# Nanobody design review: a Chloroflexota histidine phosphatase family protein

The target was a histidine phosphatase family protein from Chloroflexota.

Target sequence: MGHPAAPGKEPHRWPAHLGEFYAHGSTHHLRIVTQTLLYLTTHAHTQAERSTGSAHWRLSMQGERQAEILAQQSFWAQVNRIILSSEPKTHLTVAPLLALRPLPVTVDARFDELIRPGWVEQYDEQVAQAFANPEEPAGDWEPARAALDRIVAGVADFCTRFAGQTLALVGHGLTLSLYRAHLLGQSHVVMDDWRRLSFAAVALVDPVAGRFLHDFQAVAGALPRGAAPPDLKK

Starting nanobody, numbered sequentially rather than by an antibody scheme: QLQLVESGGGLVQAGGSMRLSCAASRNIGNSLVGWHRQAPGKQRELVAKILYDVTYYADSVKGRFTISRDNTKNTVYLQMNSLKVEDTAVYYCAAFDFDDSEQYWGQGTQVTVSS

Modelled complex:
């Protein structure tokens, strides 16, 4: 048994925030159980710059506001560890929180966005290509399958290392769309699901069971990804 | 390994100004760097932080203190204006380095504000 939680949704691993229990009408056998929980958070809105790679972009003014709103969310009180990608936008997204609350942070490049060299004039069309043919590069991009595989491996690793804890991963629109589709048993990302995935949106996952407890929901002031000019949606 | 050395503390009268420096032993361009303070008998508290060009301040110091950085000198500064007696504390530089996922602390510098 190398995995702390077996496939098949072992019932003894309940979320830590569900450790509170109700006494009214209840039995004397109420249990508090610890369960690995994973919050997924998309980074806040960025300011696209043609002269730099998207991996180096900073938050827009709107994104800075989103990051401040995100820092006020009550779920952070339940979080034991934050996991970030190596990209500055994920660090900037949680920096207001870290100014208010000391939490352990781990940076892991496996959670970086799908690798996308260069500027792409028809960004939405290239995204559609990447999602439709996940085993193949779309132009110079990392294959979507490769990006998904590293996210899945990273989540499995952290869930093993920090079993029974509540983790918060701050990630990226393309990779978190791939991970979401994976958890839902979809063979491909539905394009509209990616378009509707807001910046600074939060979801809750039972990563052992491989299912959403709550799907992505934008914090106030969020911006969806659809219908923007290429590379302004990152 | 990152070392942080604070300087610039000392005695100042209320209403005065003072500038603290935090010199890092290596590049801190990918670090969340800031200042905490601890008054005698109190818990250490956040004062200000900077990440890249974005700044964050405790409510008690907003409008009076300014944090800044000079990456060519691997140094972060805290400009403290309109100082109050309650600003008296040991001020510590701290950095979280995103490249190695480690938190680092300086040894502290005393700031004393006299009435």
């Amino acid at each position: 048994m190398g995995h702390p939680a077996a496939p098949g949704k072992e019932p003894h691993r309940w979320p830590a925030h569900l450790g509170e229990f109700y006494a009214h009408g209840s039995t004397h056998h109420l249990r508090i159980v610890t369960q690995t929980l994973l919050y997924l958070t998309t980074h806040a809105h960025t300011q696209a710059e043609r002269s730099t790679g998207s991996a180096h972009w900073r938050l827009s003014m709107q994104g800075e506001r989103q990051a401040e709103i995100l820092a006020q969310q009550s779920f952070w009180a339940q979080v034991n560890r934050i996991i970030l990608s190596s990209e500055p936008k994920t660090h900037l997204t949680v920096a207001p929180l870290l100014a208010l609350r000391p939490l352990p942070v781990t940076v892991d490049a496996r959670f970086d966005e799908l690798i996308r060299p260069g500027w792409v004039e028809q960004y939405d069309e290239q995204v559609a290509q990447a999602f439709a043919n996940p085993e193949e590069p779309a132009g110079d991009w990392e294959p979507a399958r490769a990006a998904l595989d590293r996210i899945v491996a990273g989540v499995a690793d952290f869930c093993t290392r920090f079993a029974g804890q509540t983790l918060a991963l701050v990630g990226h629109g393309l990779t978190l769309s791939l991970y979401r589709a994976h958890l839902l048993g979809q063979s491909h990302v539905v394009m509209d699901d990616w378009r509707r995935l807001s910046f600074a949106a939060v979801a809750l996952v039972d990563p052992v069971a491989g299912r959403f407890l709550h799907d992505f929901q934008a914090v106030a002031g969020a911006l969806p990804r659809g219908a923007a000019p290429p590379d302004l949606k990152k | 390994q990152l070392q942080l050395v604070e300087s610039g503390g000392g005695l100042v009268q209320a209403g005065g100004s003072m500038r603290l420096s935090c010199a890092a032993s290596r590049n801190i361009g990918n670090s969340l760097v800031g200042w905490h303070r601890q008054a005698p008998g109190k818990q250490r508290e956040l004062v200000a932080k900077i990440l890249y060009d974005v700044t964050y301040y405790a409510d008690s110091v907003k409008g009076r203190f300014t944090i800044s950085r000079d990456n060519t000198k691997n140094t972060v500064y805290l400009q403290m204006n309109s100082l109050k007696v309650e600003d008296t504390a040991v001020y510590y530089c701290a950095a979280f380095d995103f490249d190695d996922s480690e938190q680092y602390w300086g040894q502290g510098t005393q700031v004393t504000v006299s009435s």

All structures and outcomes were computed, and none was measured by experiment.

## 1. N30T/K49V

N30T/K49V was evaluated for its effect on binding, and the prediction was strongly favorable. In CDR1, binder Asn30 had grazed target His91, whereas Thr30 made no lasting contact. In CDR2, Val49 kept the contact with target Ala99 but gave up the lysine's hydrogen bond to the Leu98 backbone.

Elsewhere, binder Leu32 gained target Ala95 and Ala99, and binder Asp53 formed a salt bridge with target Arg58. Binder Tyr56 lost target Ala95, while binder Phe98 and Ser101 lost target Val107. A compact valine may have suited the nonpolar helix surface better than lysine, although neither edit was tested alone. Both entered the parent sequence.

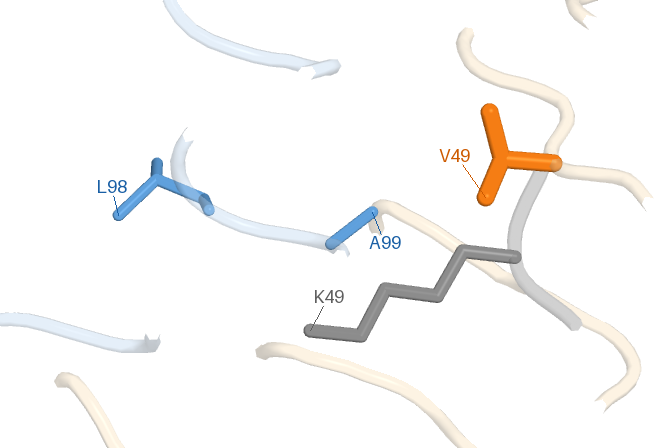
K49V beside target Leu98 and Ala99, with the old side chain gray, the new one orange and target residues blue. Here and below, any dashes link polar atoms that lie close in one sampled model; a bond that most other predictions lack is treated as absent in the text.

## 2. L32V/F96A

The L32V/F96A change was predicted to hurt binding badly. The shorter Val32 still reached target Ala95 and Ala99, but not Leu98. In CDR3, binder Phe96 had lain against target Leu98, Pro102 and Val105, and alanine held none of them.

Both edits stripped nonpolar cover from target Leu98. That loss probably outweighed a new hydrogen bond from binder His36 to the target Ala99 backbone and a new salt bridge from binder Lys62 to target Glu68. The parent sequence was kept.

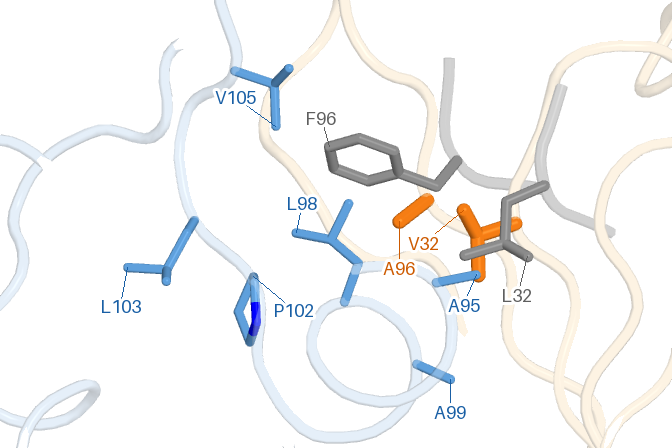
L32V/F96A with target Ala95, Leu98, Ala99, Pro102 and Val105.

## 3. Y52I/Y56K

Incorporating Y52I/Y56K was expected to reduce affinity sharply. In CDR2, Tyr52 had rested against target Arg58, Pro88 and Leu92 and hydrogen-bonded to His91. Binder Tyr56 had covered target Glu64, Glu68 and Pro96. The mutant could not be placed reliably on the target, so its contacts were unknown. Losing two broad aromatic surfaces was a plausible cause, and neither edit was retained.

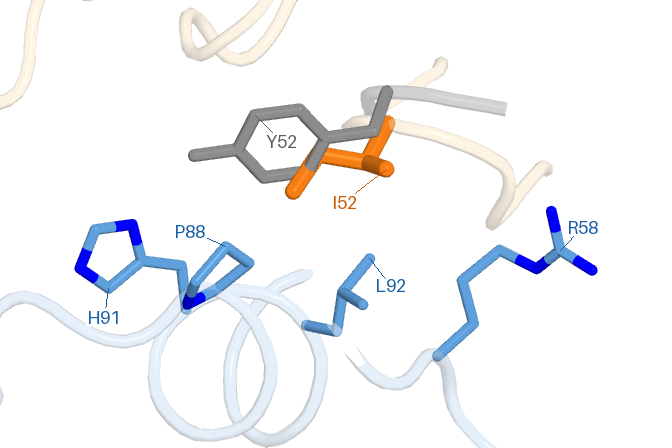
Y52I with target Arg58, Pro88, His91 and Leu92.

## 4. Q103K

Swapping in Q103K left the nanobody a weaker predicted binder. Gln103 in CDR3 had leaned on target Pro102, whereas lysine only brushed Leu98 and Ala99. The edit apparently traded a settled contact for an unpartnered charge beside nonpolar residues, and it was dropped.

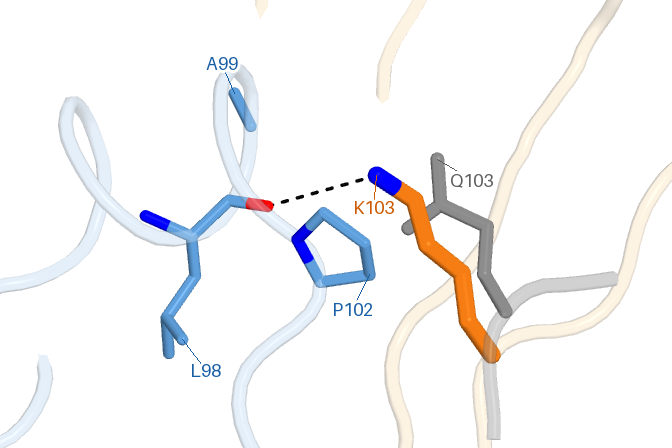
Q103K near target Leu98, Ala99 and Pro102.

## 5. S101G/Q103R

S101G/Q103R was assessed for binding, and the computed call was favorable. In CDR3, Ser101 had touched target Pro104 and hydrogen-bonded to the Val105 backbone, while glycine only skimmed Val105. Binder Arg103 exchanged the glutamine's contact with target Pro102 for a hydrogen bond to the Leu98 backbone. Binder Leu32 lost target Ala99, binder Phe96 lost target Pro102, and binder Tyr52 lost its bond to target His91.

Arginine's long reach and multiple donors may have engaged a backbone carbonyl that lysine had not, though the glycine could also have contributed. Both edits joined the parent sequence.

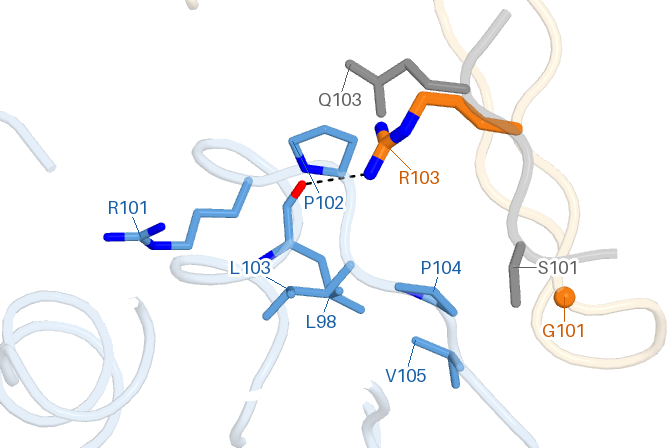
S101G/Q103R with target Leu98, Pro102, Pro104 and Val105.

## 6. L32F/G101H

The L32F/G101H change greatly hurt modelled binding. Binder Leu32 had fitted against target Ala95 and Leu98, and binder Gly101 had made only marginal contact with target Val105. No dependable complex emerged for the mutant. Both edits added bulk, so crowding was possible, but no contacts were available to confirm it. The parent sequence stood.

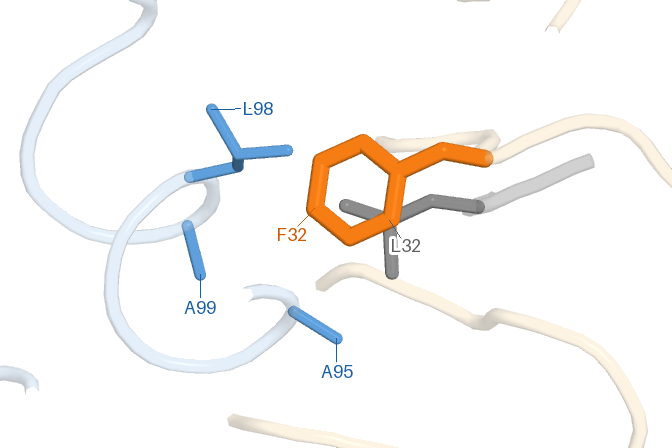
L32F beside target Ala95, Leu98 and Ala99.

## 7. F96Y

Incorporating F96Y cut predicted affinity by a large margin. Binder Phe96 had contacted target Leu98 and Val105. Tyrosine kept Val105 and hydrogen-bonded to the target backbone at Leu103 and Val105, but lost Leu98. Binder Phe98 also lost target Leu84, while binder Tyr52 regained its bond to target His91.

Satisfying the added hydroxyl may have drawn CDR3 away from its hydrophobic contacts, at a cost the new hydrogen bonds did not repay. The edit was discarded.

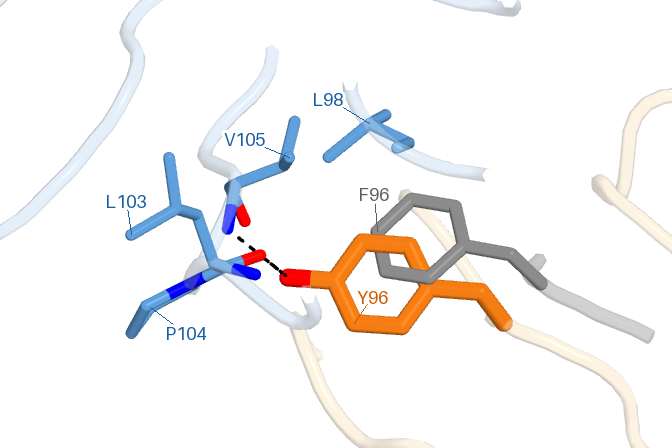
F96Y with target Leu98, Leu103, Pro104 and Val105.

## 8. D53S

Swapping in D53S was predicted to make the nanobody a much weaker binder. Asp53 in CDR2 had sat against target Arg58 and formed a salt bridge with it. The shorter, neutral serine found no stable partner. An acidic side chain therefore seemed valuable near this arginine, although the effects of charge and shape could not be separated. Asp53 stayed.

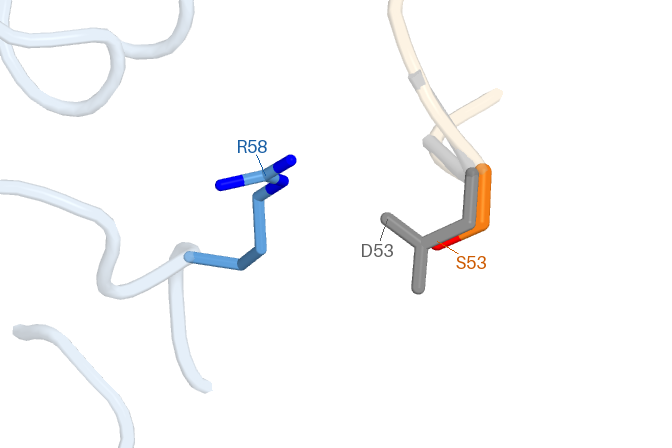
D53S beside target Arg58.

## 9. Y52F/F96Y

Y52F/F96Y was evaluated, and the predicted effect on binding was strongly unfavorable. Binder Phe52 kept the tyrosine's contacts with target Pro88 and Leu92 and added Arg58, but the salt bridge from binder Asp53 disappeared. Binder Tyr96 kept target Leu98, exchanged Val105 for Pro102 and bonded to the Leu103 backbone. Binder Phe98 picked up target Val105.

Because F96Y alone had already been very costly, this mutant said little about Y52F. Neither edit was carried forward.

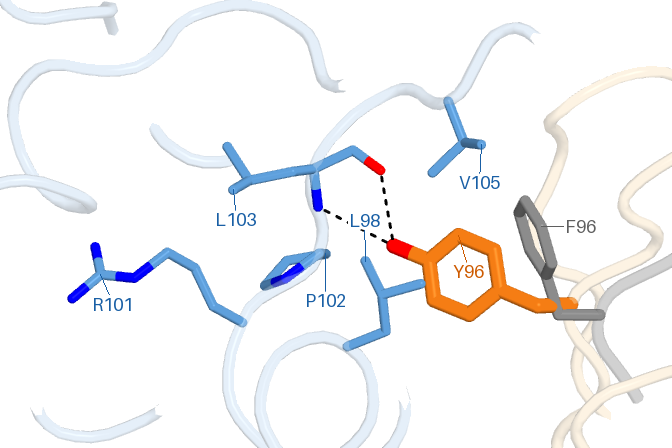
F96Y among target Leu98, Pro102, Leu103 and Val105.

## 10. Y56N

The Y56N change was computed to hurt binding severely. The ring of binder Tyr56 had spanned target Glu68 and Pro96. Asparagine hydrogen-bonded to Glu68 but left the proline uncovered. Nearby, binder Leu51 lost target Ala95, and binder Val54 lost target Glu64. The ring probably helped seat CDR2 in a way that a small polar group could not, and Tyr56 was retained.

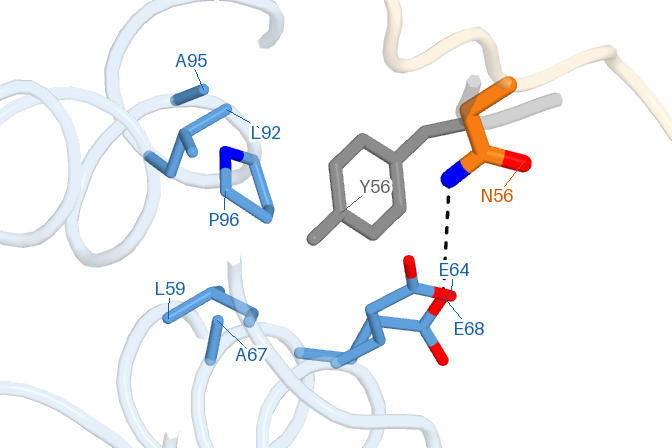
Y56N with target Glu64, Glu68, Ala95 and Pro96.

## 11. T30N/R103K

Incorporating T30N/R103K was expected to lower affinity substantially. Binder Thr30 had no persistent contact, and the restored asparagine merely grazed target His91. Binder Lys103 lost the arginine's hydrogen bond to the target Leu98 backbone and scarcely reached that residue. This echoed Q103K and suggested that positive charge alone was insufficient, though the reversion at position 30 may have shared the blame. The parent sequence was unchanged.

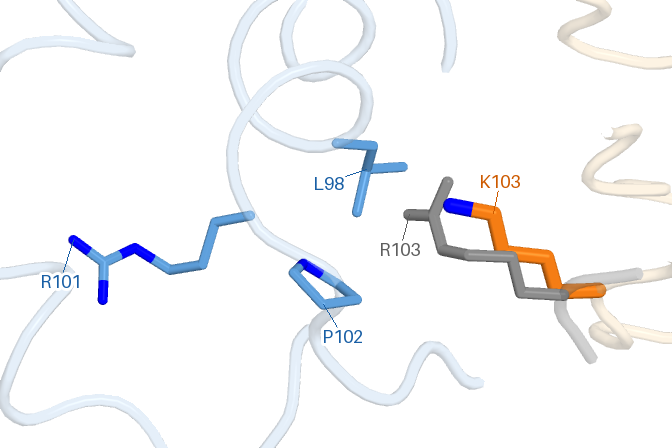
R103K near target Leu98, Arg101 and Pro102.

## 12. Y52M/F98I

Swapping in Y52M/F98I gave a far weaker binder in the predictions. Binder Tyr52 had covered target Pro88 and Leu92, and Phe98 in CDR3 had nestled among target Leu84, His91 and Leu98. The mutant's placement was too uncertain to read contacts from. Both replacements were hydrophobic, which hinted that ring shape or size mattered at one site or both. Neither was kept.

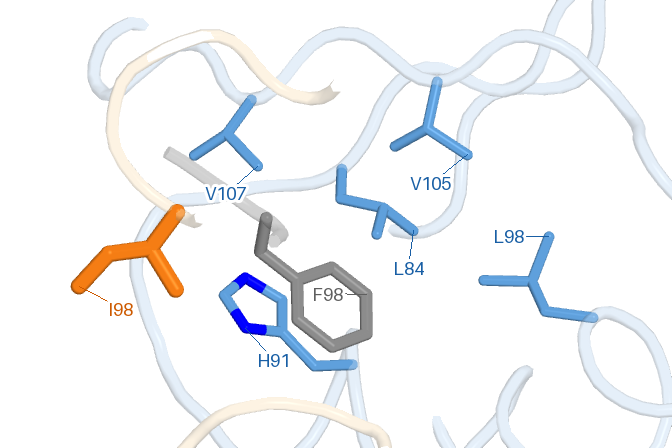
F98I with target Leu84, His91, Leu98, Val105 and Val107, the mutant overlaid on the parent's pose.

## 13. Y56V/F98E

Y56V/F98E was assessed, and the computed verdict on binding was strongly unfavorable. The nanobody adopted a different pose. Binder Val56 met target Ala95 in place of Glu68 and Pro96. Binder Glu98 left the phenylalanine's site at target Leu84, His91 and Leu98 and only skimmed Arg81, Val105 and Arg161. Burying a carboxylate in that largely nonpolar site would probably have been costly, although losing the Tyr56 ring could also have driven the shift. The mutant was set aside.

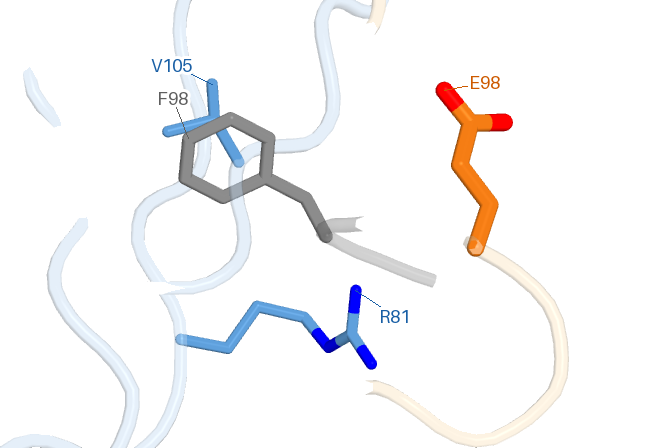
F98E with target Arg81 and Val105, the parent overlaid on the mutant's pose.

## 14. V54N

The V54N change was predicted to help binding. In CDR2, Asn54 preserved the valine's contacts with target Glu64 and Leu92 and added a hydrogen bond to Glu64. The gain plausibly came from giving that carboxylate a donor while keeping the local fit. The salt bridge from binder Asp53 to target Arg58 was lost, so that bridge alone may not have explained the D53S result. V54N entered the parent sequence.

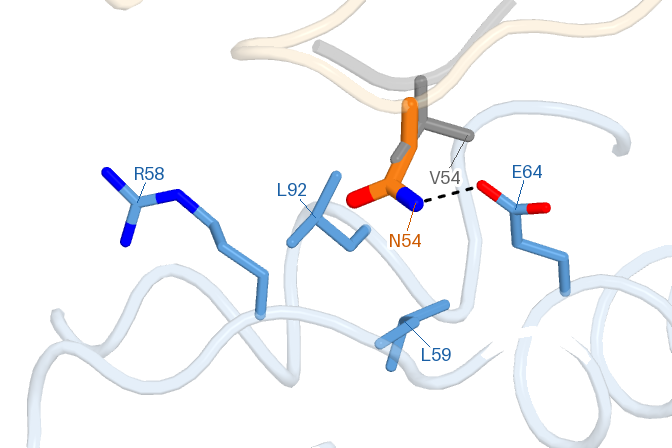
V54N with target Arg58, Leu59, Glu64 and Leu92.

## 15. R103E

Incorporating R103E reduced modelled affinity. In this parent sequence, binder Arg103 both bonded to the target Leu98 backbone and lay against Pro102. Glutamate kept only the proline contact. A carboxylate cannot donate a hydrogen bond to a backbone carbonyl, which likely accounted for the decline. Arg103 stayed.

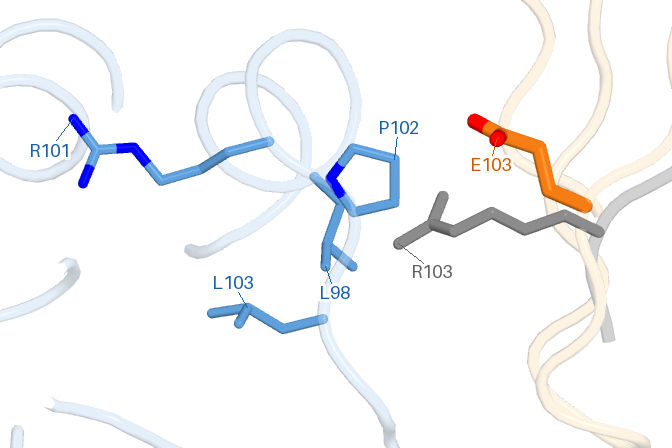
R103E beside target Leu98, Arg101, Pro102 and Leu103.

## 16. F96N/F98L

Swapping in F96N/F98L was expected to leave a much weaker binder. Binder Phe96 had covered target Leu98 and Val105, while binder Phe98 had contacted target Leu84, His91, Leu98 and Val107. The mutant had no trustworthy binding mode. Removing both rings presumably dismantled the hydrophobic face of CDR3, though each edit's share was unknown. Neither was adopted.

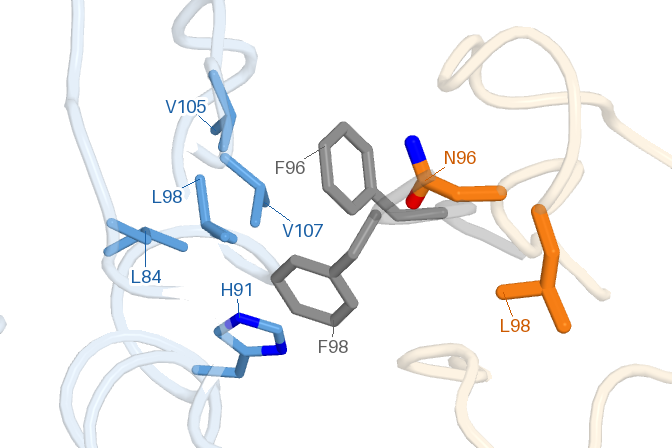
F96N/F98L with target Leu84, His91, Leu98, Val105 and Val107, the mutant overlaid on the parent's pose.

## The final design

The best design was mutant 14, which carried N30T/K49V/V54N/S101G/Q103R. It was predicted to bind far better than the starting nanobody, and its interface was modelled with confidence.

Final sequence: QLQLVESGGGLVQAGGSMRLSCAASRNIGTSLVGWHRQAPGKQRELVAVILYDNTYYADSVKGRFTISRDNTKNTVYLQMNSLKVEDTAVYYCAAFDFDDGERYWGQGTQVTVSS

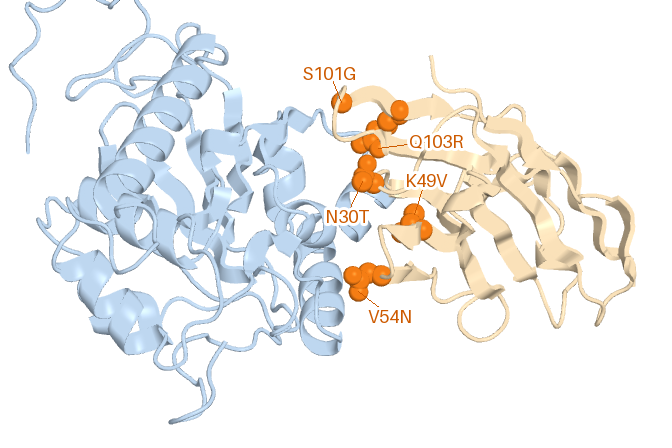
The final complex, with the target pale blue, the binder pale orange and side chains that differ from the start as orange spheres.

## What the predictions favored

The predictions favored nonpolar cover over the target's helical surface from Pro88 to Leu100 and the neighboring strand residues Leu84, Val105 and Val107. Binder Leu32, Phe96 and Phe98 converged on target Leu98, with phenylalanine clearly preferred to tyrosine at 96. Binder Val49 and framework Leu46 covered target Ala99, and binder Leu51 and Tyr52 met target Leu92. Binder Tyr56 laid its ring across target Glu68 and Pro96. Support for the side chains at binder positions 30, 32, 49, 52, 98 and 101 came only from paired edits, and 46 and 51 were never varied.

Around this core, the favored polar groups were aspartate at binder position 53 near target Arg58, asparagine at 54 for target Glu64, and arginine at 103 for the target Leu98 backbone.

The predictions argued against replacing the interface aromatics with smaller or charged residues, placing serine at 53, or using lysine or glutamate at 103. Above all, they disfavored trading an aromatic ring's hydrophobic contacts for hydrogen bonds, as in F96Y and Y56N, and favored adding a bond while the side chain kept its fit, as in V54N.